The target is Activator of Hsp90 ATPase homologue 1/2-like C-terminal domain-containing protein.

Target sequence: MTFDPTGSESQITLTRTIAAPVEDVFAAWTDPALLEQWQADEVETEPFEGGEYRYFMAGDAEDPTDLVVTGRYIEFVENERLVMSWVASVVGDDDGNAEDGEGQIFVLEIDFREVAGGGTSITIVERGLAHADAESRIFSIEAWSQAIEHLAELME

Starting nanobody (both chains numbered sequentially): QVQLQESGGGLVQAGGSLRLSCAASGNFSRSRVTGWYRQAPGKERELVAGILSDDSLLYADSVKGRFTISRDNAKNTVYLQMNSLKPEDTAVYYCAVFVLRGPSVNIRTEYWGQGTQVTVSS

Folding the sequences together gives this model.
């Protein structure tokens, strides 16, 4: 199989312009207090290159499952770029079962660029072996598109 | 607990039309993808058509121009209009809903209907 570093195999890409200054948009990806408003219920971060992070997402009536995401900032360039690894797991399910997509590793690359008028263009690339499958890409596009809409509502 | 019920399948002559419905019991508050899948005897289940939360649509190449997916949110129902049916469209058709838990995870809840048979005779 041929790897194409400029192609879109095994990845998805989304771009969004947010009407907010770049430092505010960047902080929304690294500041626990901001992350808790659009990404997760409880967030811990070490906001520097090599730092770890953890998100907790409580279940509700629609889906009672609690989830934890853990990962690391692989690249951390203030107001310009983040590269993050992450792995999700189910909390509170003690039957030892991990077949529901748990344990898949993704790498998220986010570039932040100032645009005219004081806004920020973000480009998000999510890479992972699962994205060789078109359904995986569709699901991630849906999930990220909805999350990024919430981020824009928060910032604007 | 969400349940999906397909209806509208049956026997039809080639060139004919059928409309499948997928009614969901309960409401969804989260980001989700709804899809129609089909499985012919001896074949793997395949995605036929999908609809995203923003009404973006996806079709398998084999059905483009002939099938249309649509949604009525007031009735909590997704439809598959199948026109110009061919014998190779013969399969059990399944409705599925994939409820997503946010973009940082690839963990999802899957709901599947029991399926409805579509048979296209020549």
């Amino acid at each position: 199989m041929t790897f194409d570093p400029t192609g879109s195999e095994s990845q998805i890409t989304l771009t969004r312009t947010i009407a907010a200054p770049v430092e505010d948009v960047f902080a929304a990806w690294t500041d626990p207090a901001l992350l808790e408003q659009w990404q997760a219920d409880e967030v811990e971060t070490e906001p520097f290159e090599g730092g770890e992070y953890r998100y907790f997402m409580a279940g509700d009536a629609e889906d009672p499952t609690d989830l934890v995401v853990t990962g690391r900032y692989i690249e951390f360039v203030e107001n310009e770029r983040l590269v993050m690894s992450w792995v999700a797991s189910v909390v509170g399910d003690d039957d030892g079962n991990a077949e529901d997509g748990e344990g898949q590793i993704f790498v998220l690359e986010i570039d932040f660029r100032e645009v005219a008028g004081g806004g920020t263009s973000i480009t998000i690339v999510e890479r992972g072996l699962a994205h060789a499958d078109a359904e995986s890409r569709i699901f991630s596009i849906e999930a990220w598109s909805q999350a990024i809409e919430h981020l824009a509502e928060l910032m604007e | 607990q969400v349940q999906l019920q397909e209806s509208g399948g049956g026997l039809v002559q080639a060139g004919g039309s059928l409309r499948l419905s997928c009614a969901a019991s309960g409401n969804f508050s989260r980001s989700r993808v709804t899809g129609w899948y089909r499985q012919a005897p001896g074949k793997e289940r395949e995605l036929v058509a999908g609809i995203l939360s923003d009404d973006s649509l996806l079709y398998a190449d084999s059905v483009k121009g002939r099938f249309t997916i649509s949604r009525d949110n007031a009735k909590n129902t997704v439809y598959l209009q199948m026109n110009s049916l061919k014998p190779e469209d013969t399969a059990v058709y399944y409705c599925a809903v994939f409820v997503l838990r946010g973009p940082s995870v690839n963990i999802r809840t899957e709901y599947w209907g029991q399926g409805t048979q579509v048979t296209v005779s020549s």

All structures here are computed, and every change in binding reflects a prediction about the modelled interface, not a measurement.

Trial 1 makes two swaps in the binder's CDR3, L100→P and P103→F, and the variant shows reduced predicted binding. Proline at 100 keeps leucine's contacts with target E142 and A143 but loses F139. Phenylalanine at 103 reaches beyond target W144 to Q39, Y55, V69 and W86. Either swap could be responsible, and the starting design remains the current lead.

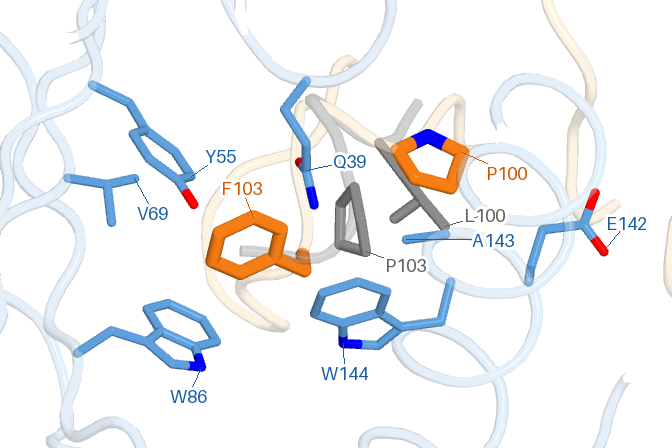
L100→P and P103→F beside target Q39, W86, E142 and W144, with old side chains gray, new ones orange and target residues blue. In every panel, a dashed line is a polar contact in that particular model; the text counts only contacts that most of the models share.

Trial 2 is P103→I alone, and its predicted affinity comes out about even with the current lead's. Isoleucine keeps the contact with target W144 and adds W86. The extra hydrophobic contact brings no clear gain, so the swap is dropped.

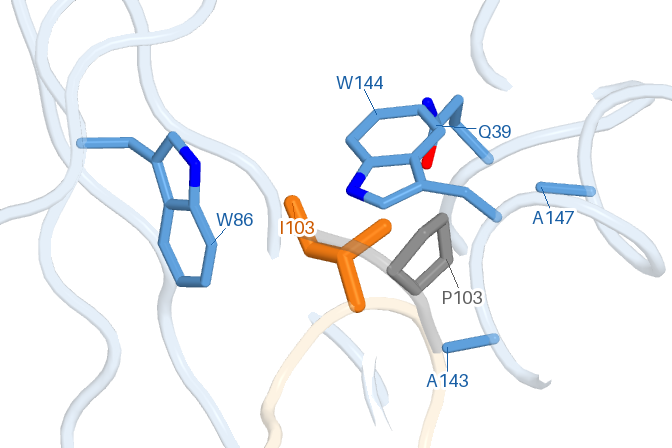
P103→I with target Q39, W86 and W144.

Trial 3 tests I107→L in CDR3, and binding is predicted to be far weaker. Isoleucine rests on the target's strand residues L67, A88 and S89. Leucine keeps only A88 of these and turns toward M57, V69 and W86, while binder L100 loses target F139. The two side chains are isomers, so shape probably matters here, with isoleucine's early branch fitting better.

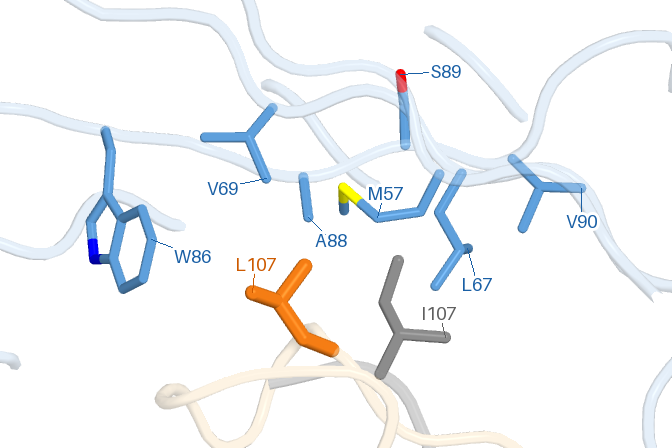
I107→L among target M57, L67, W86, A88 and S89.

Trial 4 pairs S29→D with R30→S in CDR1, for a predicted affinity similar to the current lead's. S29 had hydrogen bonded to target E62 and R30 had formed a salt bridge with D60, but neither replacement holds a steady contact. The pose shifts and binder Q1 picks up a backbone hydrogen bond to E62, which may compensate. Neither swap is kept.

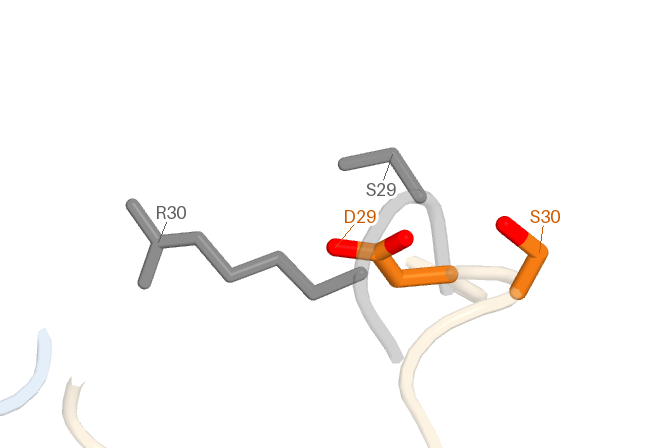
S29→D and R30→S, with the old binder overlaid on the new pose and no target residue near enough to draw.

Following trial 5's swaps, L52→I in CDR2 and F98→G in CDR3, predicted binding falls sharply. Isoleucine retains target E142 and adds I138, but glycine all but gives up the contact that phenylalanine made with target F139. Binder V33 and S53 also lose interactions with E142. Removing an aromatic ring from this hydrophobic patch is a plausible cause, though the swaps are not tested separately.

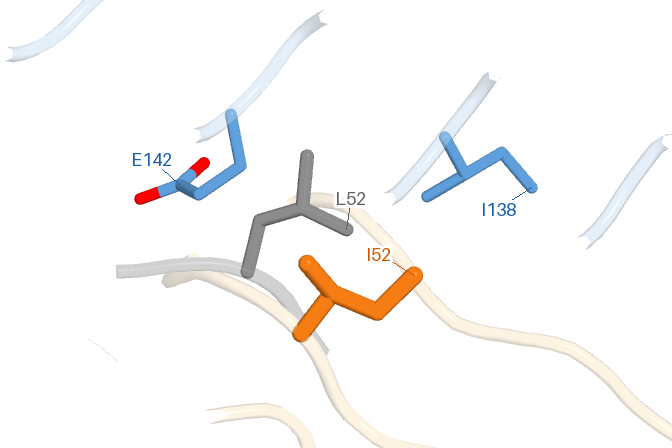
L52→I next to target I138 and E142.

Trial 6, S31→E in CDR1, shows essentially unchanged predicted binding. Glutamate lies against target Q146 just as serine does, suggesting that this position tolerates a longer, charged side chain without profiting from it. Serine stays.

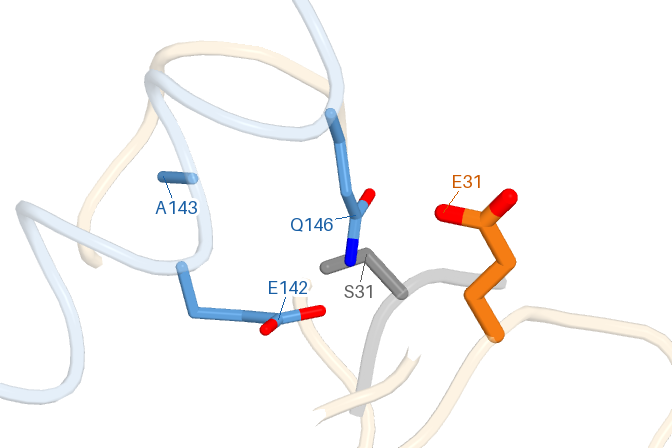
S31→E near target E142, A143 and Q146.

Trial 7 combines R30→N in CDR1 with R108→I in CDR3, and its predicted affinity comes out behind the current lead's. Asparagine only grazes target D60 and E62, so the salt bridge is gone, while isoleucine at 108 still meets target F139. Trial 4 lost the same bridge at no clear cost, so the cause may lie partly at 108.

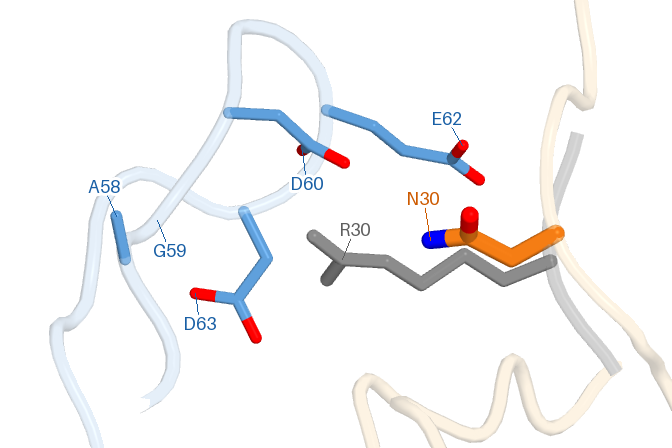
R30→N facing the target loop around D60 and E62.

Trial 8 assesses G102→P in CDR3, and modelled binding is stronger than the current lead's. Glycine hardly reaches target A143, whereas proline sits against A143, W144 and A147 on the helix. Some neighboring contacts are traded, including that of binder P103 with W144. The ring probably helps by filling space and restricting a flexible loop. This variant becomes the current lead.

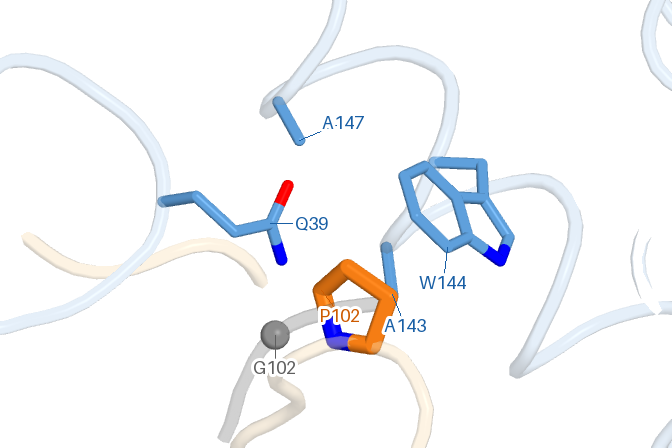
G102→P with target Q39, A143, W144 and A147.

For trial 9, P103→G with S104→V, predicted affinity is higher than the current lead's. Proline at 103 had been touching target V69 and W86, and glycine instead uses its backbone to hydrogen bond with W86 and the backbone of A143. Serine at 104 had only brushed target L67 and A88, while valine settles against M57 and A88. A closer backbone approach and better hydrophobic contact may both contribute. Both swaps join G102→P in the current lead.

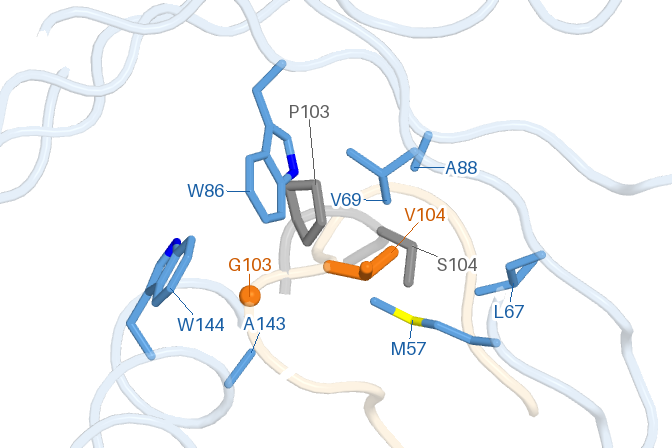
P103→G and S104→V among target M57, W86, A88 and A143.

After F98→Y and P102→N in trial 10, predicted binding is reduced. Tyrosine keeps the contact with target F139. Proline at 102, which in the current lead touches target Q39 and makes a backbone hydrogen bond to it, gives way to an asparagine bonding to Q146, H150 and the backbone of W38 and Q39. The richer bonding does not pay off, perhaps because proline's rigidity is lost or the tyrosine hydroxyl fits poorly.

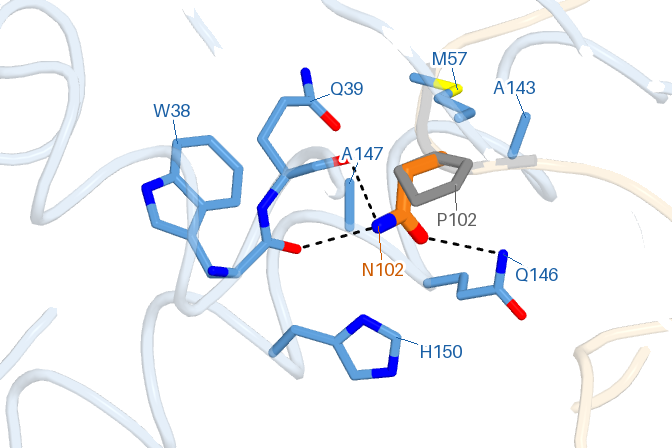
P102→N with target W38, Q39, Q146 and H150.

Trial 11, R101→G plus N106→Y in CDR3, shows greatly reduced predicted binding. Arginine forms a salt bridge with target D63, hydrogen bonds to the backbone of M57, D63 and T65, and lies along L67. Glycine keeps none of this. Tyrosine at 106 trades asparagine's hydrogen bond to the target's A88 backbone for contacts with L67 and V90, and the pose shifts. Losing the arginine is the likelier cause, although it is not isolated.

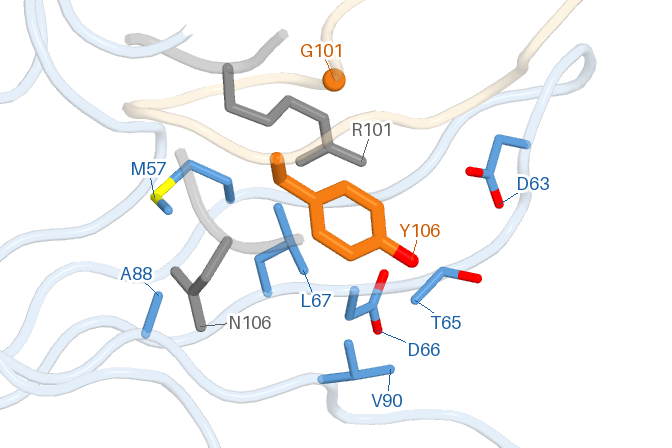
R101→G and N106→Y near target M57, D63, T65, L67 and V90.

Trial 12 brings S53→K in CDR2 together with R108→F, and predicted affinity comes out far behind. Lysine keeps the backbone hydrogen bond to target E142 but loses serine's side-chain bond, reaching to Q146 instead. Phenylalanine at 108 still touches target F139. The lost serine bond may matter, as may removing a positive charge at 108 from beside an acidic target.

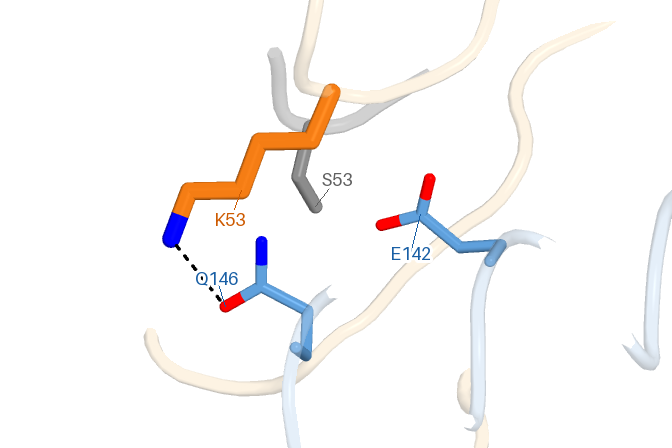
S53→K beside target E142 and Q146.

Trial 13 examines G103→S, whose binding is predicted to be weaker than the current lead's. Serine preserves the backbone bonds to target W86 and A143, adds a hydrogen bond to Q39 and presses against W86 and W144. However, binder V99 loses target E62 and D63, and binder S53 loses Q146. In the loop's present arrangement, even a small side chain may nudge its neighbors out of place.

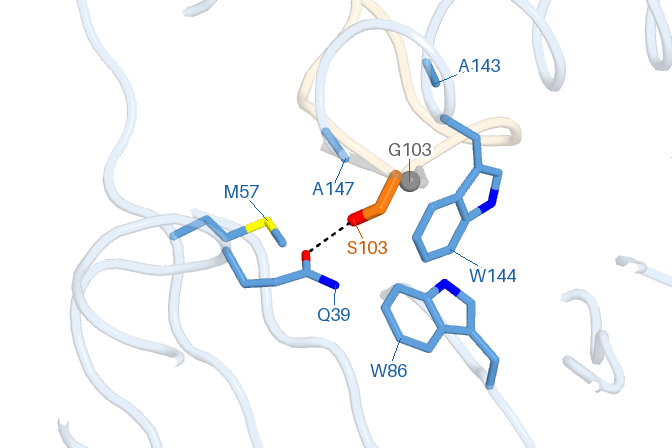
G103→S among target Q39, W86, A143 and W144.

Trial 14, L52→K, has lower predicted affinity than the current lead. Lysine touches target E142 as leucine does, but forms no salt bridge with it. Binder R32 also loses its backbone hydrogen bond to E142. Despite the nearby acid, this spot seems to suit a hydrophobic side chain better.

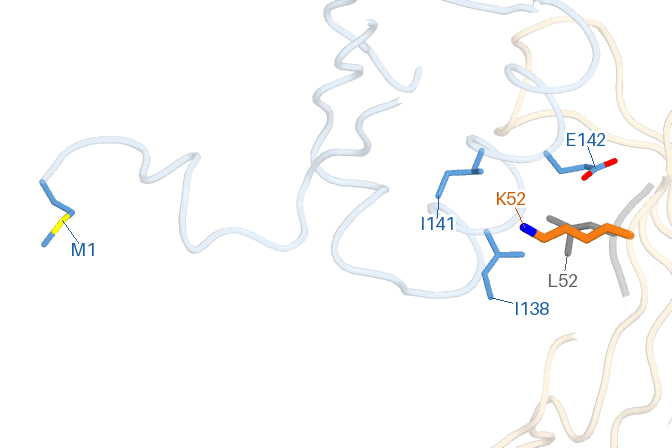
L52→K with target I138, I141 and E142.

Following N106→D in trial 15, predicted binding is about unaltered. Aspartate keeps the contact with target F106 and moves the hydrogen bond from the backbone of target A88 to that of target Q104. Binder G103 loses its bond to W86, while binder V105 and I107 gain contacts. The changes appear to cancel, and asparagine stays.

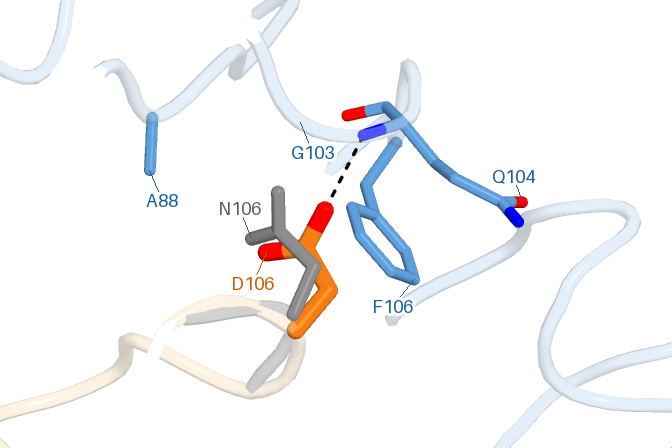
N106→D near the target's A88, G103, Q104 and F106.

Trial 16 joins L58→Y in CDR2 with V105→G in CDR3, and the variant shows improved predicted binding. Tyrosine keeps leucine's contact with target I138 and extends along the helix to A134, while binder L52 also gains I138. Glycine largely gives up valine's contacts with target S136, F139 and S140. Wider coverage of the helix, a less crowded loop or both could explain the gain. Both swaps enter the current lead.

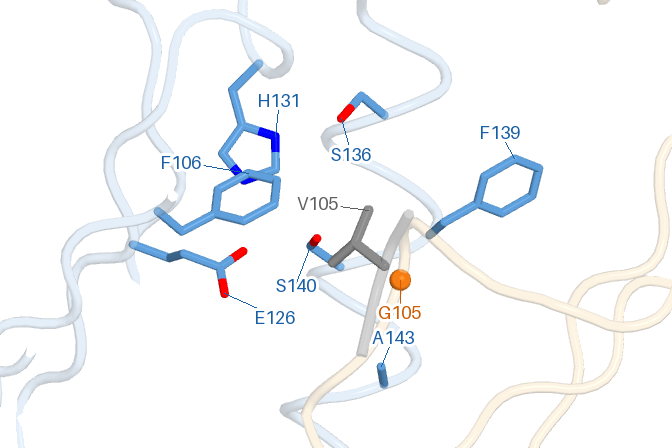
V105→G facing target S136, F139, S140 and A143.

Trial 17 is T109→Y in CDR3, and its predicted affinity comes out roughly level. Tyrosine still lies against target D63 and P64 but lacks threonine's hydrogen bond to D63. The larger ring may offset that loss, and threonine is retained.

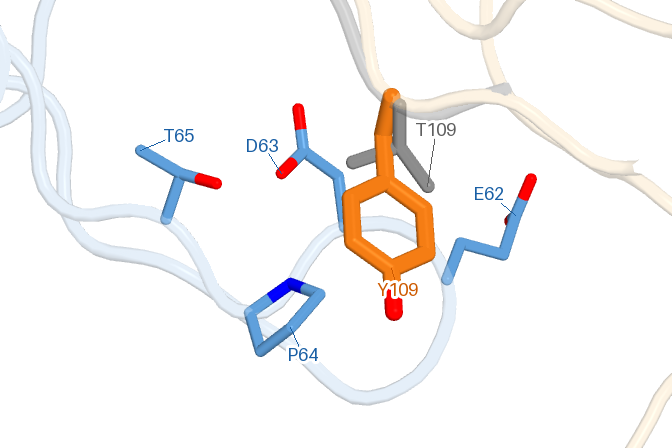
T109→Y beside target D63 and P64.

The best design overall is the one from trial 16, carrying L58→Y, G102→P, P103→G, S104→V and V105→G. It is predicted to bind far better than the starting nanobody, with a confidently modelled interface.

Final sequence: QVQLQESGGGLVQAGGSLRLSCAASGNFSRSRVTGWYRQAPGKERELVAGILSDDSLYYADSVKGRFTISRDNAKNTVYLQMNSLKPEDTAVYYCAVFVLRPGVGNIRTEYWGQGTQVTVSS

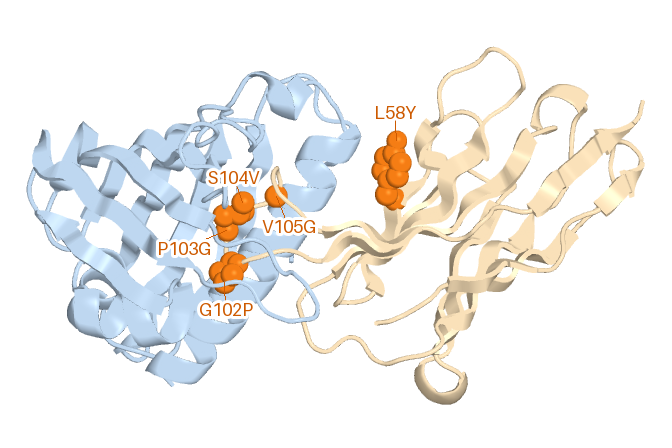
The whole final complex, with the target pale blue, the binder pale orange and the side chains changed from the start as orange spheres.

On the target helix around I138, F139 and E142, the predictions favor hydrophobic cover from binder V33, L52, Y58, F98 and L100, with a small hydrogen-bonding serine at 53 for E142. For the target's acidic loop, they favor arginine at binder 101, which pairs with D63 and bonds to the surrounding backbone. Between the helices and strands, the preferred CDR3 has a rigid proline at 102, glycine at 103 so that the backbone can approach target W86 and A143, and valine at 104 and isoleucine at 107 against the strands. Glycine at 105 is favored in combination with Y58.

Binder positions 31 and 109, and 106 as asparagine or aspartate, look more forgiving. The predictions argue directly against leucine at 107, lysine at 52 and serine in place of G103. They also suggest keeping F98, R101, S53 and R108, though those are changed only in paired swaps. Extra contacts alone are a poor guide here, since several variants gain them and are still predicted to bind less well.